The surface covered by this nanobody lay on a carrier domain-containing protein from Actinomycetes. It was a largely nonpolar stretch of helix, rich in methionine and valine, with glutamates at one end and a leucine-bearing segment alongside.

Target sequence: MTAEQTSEVAPVSAESVEAALLGFLGERVSTDITPDQDLFGSGLVSSMFAMQLVVHLEETYDIAIIGPELKLDNFRTVQSMTALVLRLRQAAGPVSGA

Starting nanobody: QVQLVETGGGLVQAGGSLRLSCAASGNSISNLPVGWYRQAPGKQRELVAAILGEDFTVYADSVQGRFTISRDNAKNAVYLQMNSLTPEDTAVYFCNAVVSLRSWFTGEDQYWGQGTQVTVSS

Folding the sequences together gives this model.
């Protein structure tokens, strides 16, 4: 049995992050969302939900979104948030084998 | 360590405007999440507005469209422009800075000002 580590960190890929975000948003905004849809310009994201969304990303992917990363463009679309997560996961320490 | 001082409160007629300032001393609050909270008599403290980074702003529904939060990193300060004030806006307004957004939920690593009174008369 090639078991995964006991502390499961699901592989973080563009596809997995995008799918998870679409699912998370779909549960909360009652409409279909596309990865390139402007969440703020469309009115789908309330002020309080926007704050919760940032915290959700931090907790789900074990990343810190601080300083310059807390800019609106990083959260405007599912695609932008996916790119942010991937960038911050790489900066947070890829496997030490590198 | 950061000390926050709010200014700009006072008495204003309904329909009027006030601009609150939150000035930081000690360490910089540049790029830290900063929030304005208010507490009216007999009510729990509530978040009014926050600026999470340079341009990522959040507002309570009750103030959306009337209040604008902004920051000036060169002056190490955050501002709350309050327009179209009503008596329901009467409260002590507090400035709060946190190291990260998680701090707002954990209660740790937060810096609070002493508050400034805003009173809106009818």
């Amino acid at each position: 049995m090639t078991a995964e580590q006991t502390s499961e960190v699901a592989p973080v890929s563009a596809e997995s992050v995008e799918a998870a975000l679409l699912g998370f948003l779909g549960e909360r905004v009652s409409t279909d969302i596309t990865p390139d849809q402007d969440l703020f310009g469309s009115g789908l994201v309330s002020s309080m939900f926007a704050m919760q969304l940032v915290v959700h990303l931090e907790e789900t992917y074990d990343i810190a979104i601080i300083g310059p990363e807390l800019k609106l463009d990083n959260f405007r679309t599912v695609q932008s948030m996916t790119a942010l997560v991937l960038r911050l996961r790489q900066a947070a320490g890829p496997v030490s084998g590198a | 360590q950061v000390q926050l001082v709010e200014t700009g409160g006072g008495l204003v007629q309904a329909g009027g405007s006030l601009r609150l300032s939150c000035a930081a001393s000690g360490n910089s609050i540049s790029n830290l999440p900063v929030g304005w909270y208010r507490q009216a008599p007999g009510k729990q403290r509530e978040l009014v507005a926050a600026i999470l980074g340079e341009d990522f702003t959040v507002y309570a529904d009750s103030v959306q469209g009337r209040f604008t939060i902004s920051r000036d990193n060169a002056k190490n300060a955050v501002y709350l422009q309050m327009n179209s004030l009503t008596p329901e806006d009467t409260a002590v307004y507090f400035c709060n800075a946190v190291v990260s957004l998680r701090s707002w939920f954990t209660g740790e690593d937060q810096y609070w000002g002493q508050g400034t009174q805003v009173t809106v008369s009818s």

The nanobody, numbered sequentially rather than by an antibody scheme, met this surface mainly through its CDR2 and CDR3 loops. Each step altered the best design so far, called the template. All structures and outcomes here were computed, and no experiment backs them.

## Step 1: Glycine at 52

Glycine in place of Leu52 in CDR2 was predicted to be deleterious. The leucine had rested against the target's Met51 and Leu70, whereas glycine only grazed Leu70. Removing the side chain probably left a gap between these greasy residues.

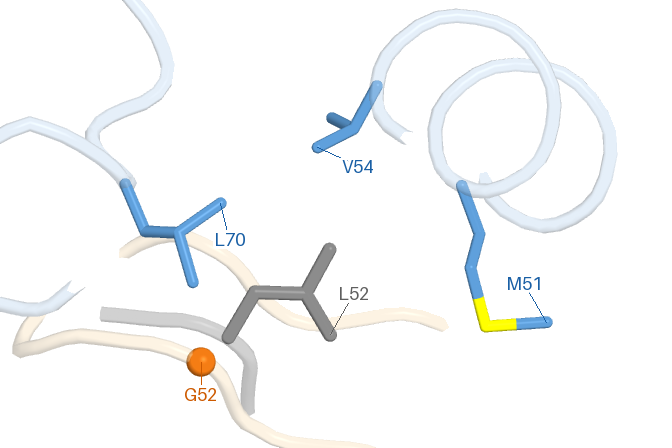
Glycine replacing Leu52 near target Met51, Val54 and Leu70, with the old side chain gray, the new residue orange and the target blue. These views use one predicted model apiece and draw its polar contacts as dashes; the text goes by what most predictions agree on, which may be fewer bonds.

## Step 2: Arginine at 105

Arginine in place of Phe105 in CDR3 was predicted to be neutral. The ring's contact with target Val55 disappeared, and arginine found no lasting partner, suggesting that the ring contributed little here. The template stayed.

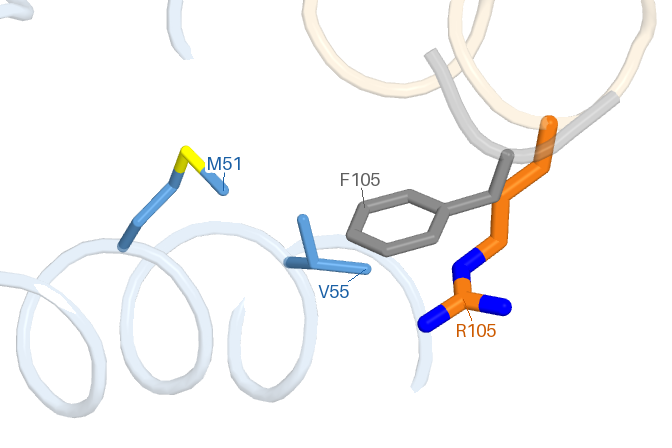
Arginine replacing Phe105, with target Met51 and Val55.

## Step 3: Lysine at 33, asparagine at 52

With lysine in place of Pro33 in CDR1 and asparagine in place of Leu52, the nanobody was expected to be a much weaker binder. Proline had brushed target Leu70, beside Leu52's nonpolar contacts. The variant could not be placed reliably, and the effects of the two changes could not be separated.

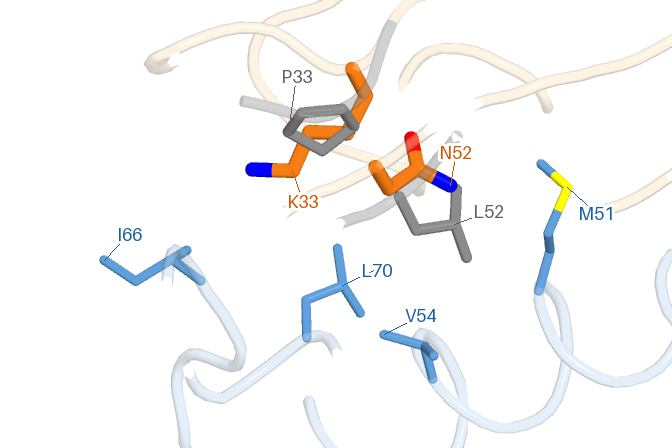
Lysine at 33 and asparagine at 52, with target Met51, Val54, Ile66 and Leu70.

## Step 4: Phenylalanine at 52

Phenylalanine in place of Leu52 gave what was expected to be a weaker binder. The ring reached the same target residues, Met51 and Leu70, so the contacts did not explain the loss. Its larger, flatter shape may have fitted less well.

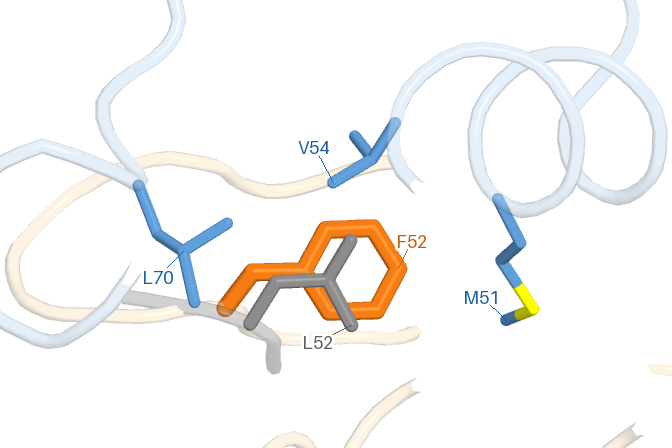
Phenylalanine replacing Leu52, with target Met51, Val54 and Leu70.

## Step 5: Tryptophan at 31

The prediction for tryptophan in place of Asn31 in CDR1 was neutral. Asparagine had touched target Gly67 and shared a backbone hydrogen bond with it. Tryptophan lost that bond but covered both Gly67 and Pro68, apparently an even trade, and was not kept.

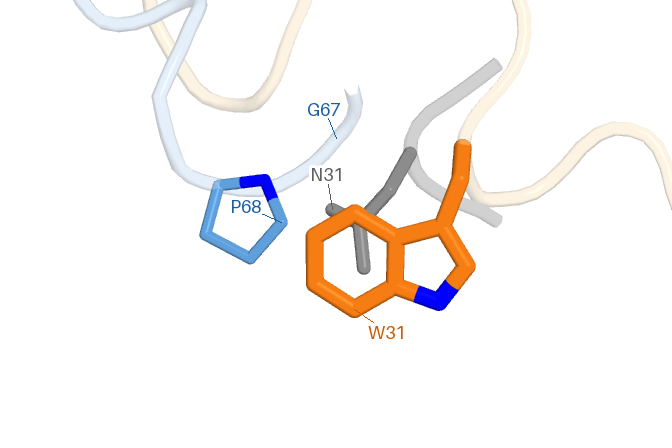
Tryptophan replacing Asn31, with target Gly67 and Pro68.

## Step 6: Valine at 55

Valine in place of Asp55 in CDR2 was predicted to be deleterious. Aspartate had hydrogen-bonded to the backbone of target Leu72, which a valine side chain cannot do. That may have mattered, though the variant's position on the target was uncertain.

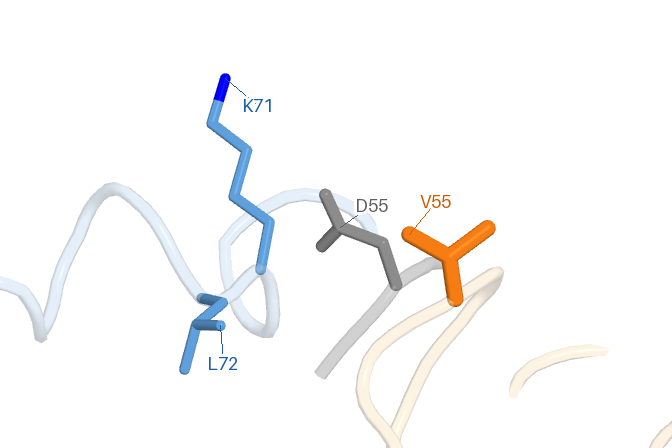
Valine replacing Asp55, with target Lys71 and Leu72.

## Step 7: Aspartate at 52

Aspartate in place of Leu52 was predicted to be strongly deleterious. No dependable binding arrangement emerged. Burying a charge where leucine had met target Met51 and Leu70 would plausibly be costly, since neither side chain can replace the water an aspartate gives up.

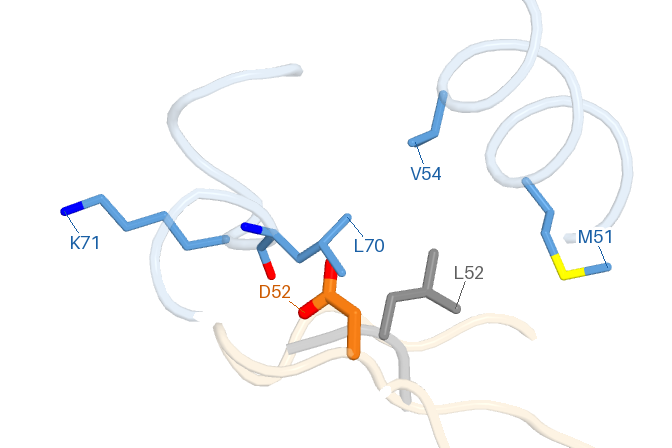
Aspartate replacing Leu52, overlaid on the template's pose, with target Met51, Val54, Leu70 and Lys71.

## Step 8: Glycine at 31, arginine at 52

A much weaker binder was expected from glycine in place of Asn31 together with arginine in place of Leu52. The old residues had met target Gly67 and the Met51–Leu70 patch, respectively, while the new contacts were uncertain. Losing leucine fitted the earlier pattern, but glycine could also have contributed.

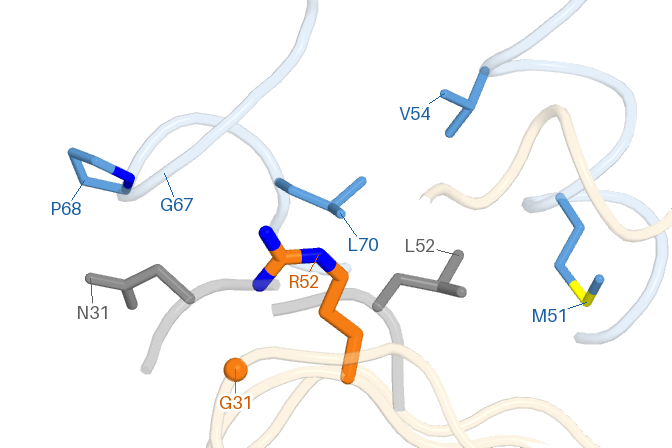
Glycine at 31 and arginine at 52, with target Met51, Val54, Gly67, Pro68 and Leu70.

## Step 9: Leucine at 53

Leucine in place of Gly53 in CDR2 was predicted to be neutral. Glycine's backbone hydrogen bond with target Leu70 gave way to side-chain contact with Pro68, Leu70 and Lys71. Meanwhile, the nanobody's Phe56 lost touch with Leu70 and Lys71, perhaps cancelling the gain. The starting design remained the template.

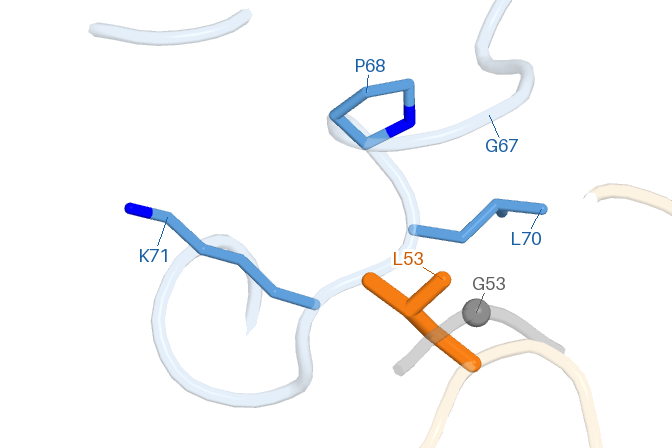
Leucine replacing Gly53, with target Gly67, Pro68, Leu70 and Lys71.

## Step 10: Phenylalanine at 53

Phenylalanine in place of Gly53 was predicted to be beneficial, and the variant became the template. Instead of glycine's backbone bond, the ring spread across target Gly67, Pro68, Leu70 and Lys71. Its broad face may have suited this stretch better than leucine, enough to outweigh other losses, including the nanobody's Asp55 bond to target Leu72.

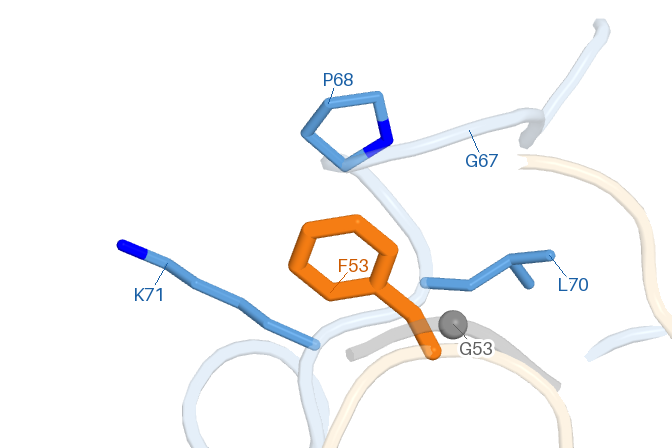
Phenylalanine replacing Gly53, with target Gly67, Pro68, Leu70 and Lys71.

## Step 11: Isoleucine at 57

Isoleucine in place of Thr57 in CDR2 came out neutral in the prediction and was set aside. Both residues only skimmed target Ser47, so the added nonpolar surface probably had little to cover. The nanobody's Leu52 regained contact with target Met51, without evident benefit.

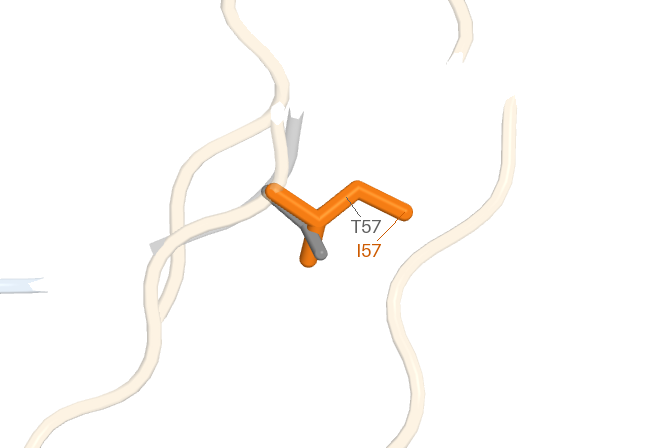
Isoleucine replacing Thr57, with no target residue close enough to be drawn.

## Step 12: Phenylalanine at 59, leucine at 104

Phenylalanine in place of Tyr59 in CDR2, paired with leucine in place of Trp104 in CDR3, was expected to make a stronger binder. Both were carried forward. Residue 59 kept its backbone hydrogen bond to target Ser47, which needs no tyrosine hydroxyl.

Leu104 touched target Met51 more lightly than tryptophan had, while the nanobody's Leu52 and Leu101 gained contact with that methionine. The smaller residue may have let its neighbors settle closer, but neither change was tested alone.

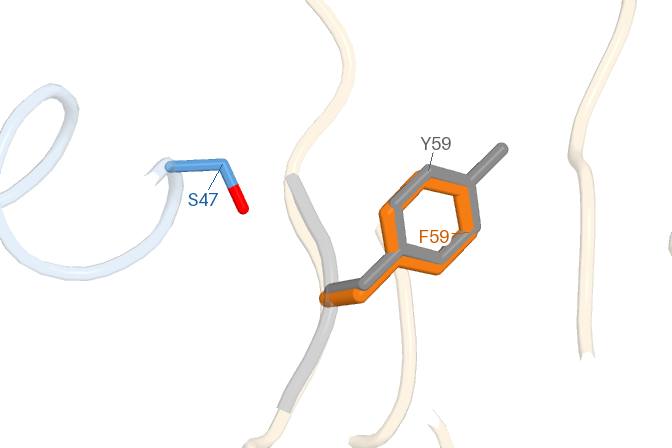
Phenylalanine replacing Tyr59, with target Ser47.

## Step 13: Leucine at 105

Leucine in place of Phe105 was predicted to be beneficial and entered the template. By then the ring lay against target Met48, Met51 and Gln52, and leucine kept the latter two. The nanobody's Leu101 shifted from target Met51 to Leu70, and its Arg102 reached target Val55. The gain may have come from this resettling of CDR3, although some contacts elsewhere were lost.

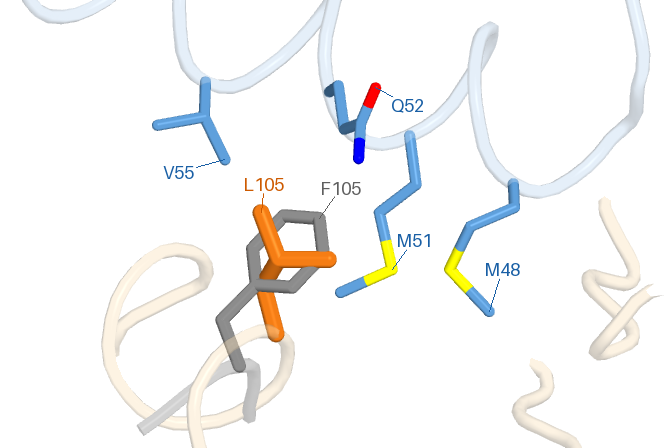
Leucine replacing Phe105, with target Met48, Met51, Gln52 and Val55.

## Step 14: Glycine at 55, tyrosine at 56

Together, glycine in place of Asp55 and tyrosine in place of Phe56 were predicted to be strongly deleterious. Phe56 had nestled among target Ala50, Val54, Leu72 and Phe75, but tyrosine retained only Leu72. Glycine lost aspartate's faint touch on Leu72. A hydroxyl may have been unwelcome in that nonpolar pocket, or glycine may have loosened the loop.

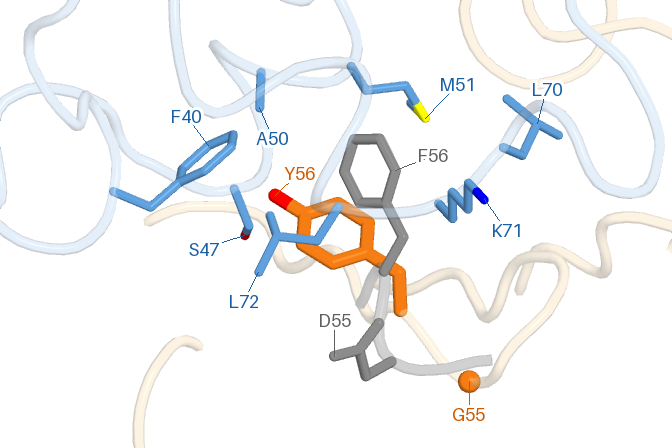
Glycine at 55 and tyrosine at 56, with target residues including Ala50, Met51, Leu70 and Leu72.

## Step 15: Lysine at 101

With lysine in place of Leu101 in CDR3, a weaker binder was expected. Lysine preserved leucine's contacts with target Val54 and Leu70, adding a salt bridge to Glu58 and a hydrogen bond to the Ile65 backbone. These may not have repaid the cost of partly burying a charge.

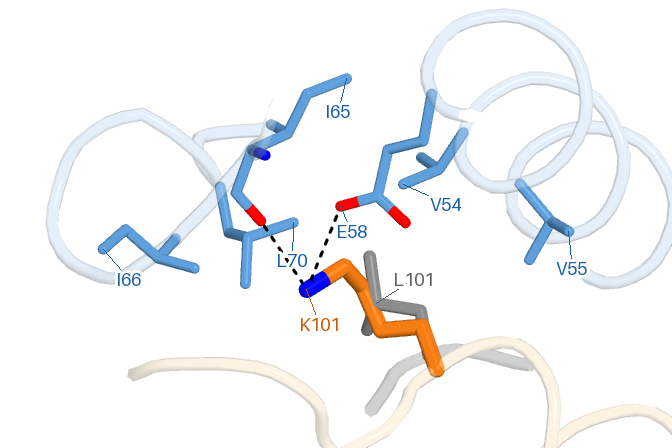
Lysine replacing Leu101, with target residues including Val54, Glu58, Ile65 and Leu70.

## Step 16: Arginine at 101

Arginine in place of Leu101 was predicted to be strongly deleterious. It made the same polar links as lysine but lost target Leu70, and the nanobody's Arg102 left target Val55. The bulkier charged group probably disturbed the packing further.

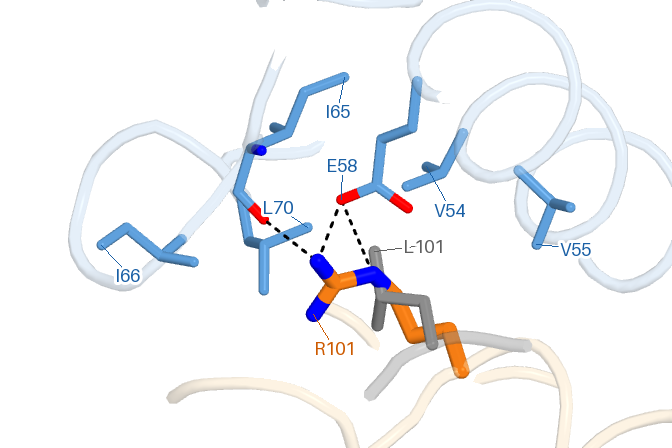
Arginine replacing Leu101, with target residues including Val54, Glu58, Ile65 and Leu70.

## Step 17: Asparagine at 101

For asparagine in place of Leu101, the predicted effect was neutral, so leucine stayed. Asparagine kept target Val54 and Leu70, reached Met51, and hydrogen-bonded to Glu58 and the Ile65 backbone. Those bonds may have just compensated for burying a small, uncharged polar group.

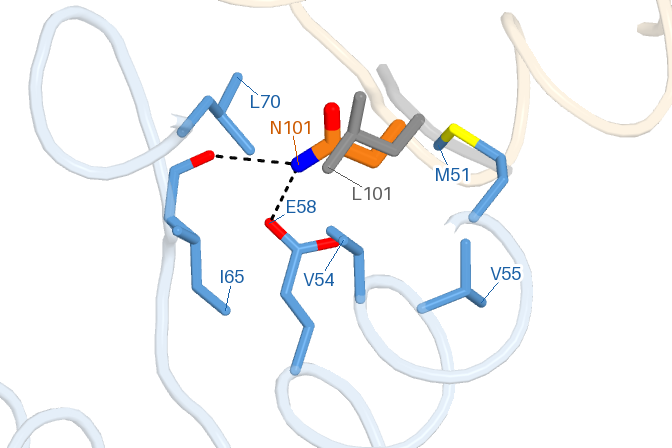
Asparagine replacing Leu101, with target residues including Met51, Val54, Glu58 and Ile65.

## What this target wanted

The best design came from step 13 and carried Phe53, Phe59, Leu104 and Leu105. Its interface was modelled with confidence, and it was expected to be a much stronger binder than the starting nanobody.

Final nanobody: QVQLVETGGGLVQAGGSLRLSCAASGNSISNLPVGWYRQAPGKQRELVAAILFEDFTVFADSVQGRFTISRDNAKNAVYLQMNSLTPEDTAVYFCNAVVSLRSLLTGEDQYWGQGTQVTVSS

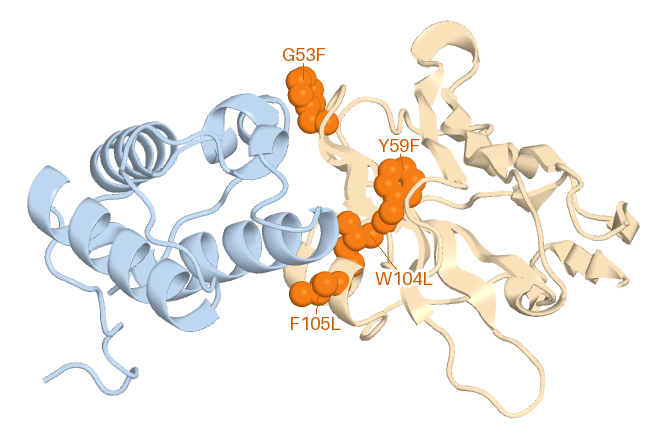
The final complex, with the target pale blue, the nanobody pale orange and the changed side chains as orange spheres.

The predictions favored well-fitted nonpolar side chains. In CDR2, that meant leucine at 52 against target Met51 and Leu70, and phenylalanine at 53 across Gly67, Pro68, Leu70 and Lys71. The nanobody's Phe56 filled the pocket by target Phe75, while its Leu47 and Val58 covered target Met48.

In CDR3, the predictions favored leucine at 105 near target Met51, and leucine or asparagine at 101 against Val54 and Leu70. Leu104 was supported only in combination with Phe59. The nanobody's Arg102 ended in a salt bridge with target Glu59, though it was never varied.

The predictions disfavored every replacement tried for Leu52, valine at 55, and glycine at 55 combined with tyrosine at 56. They also argued against a positive charge at 101, even when it formed a salt bridge.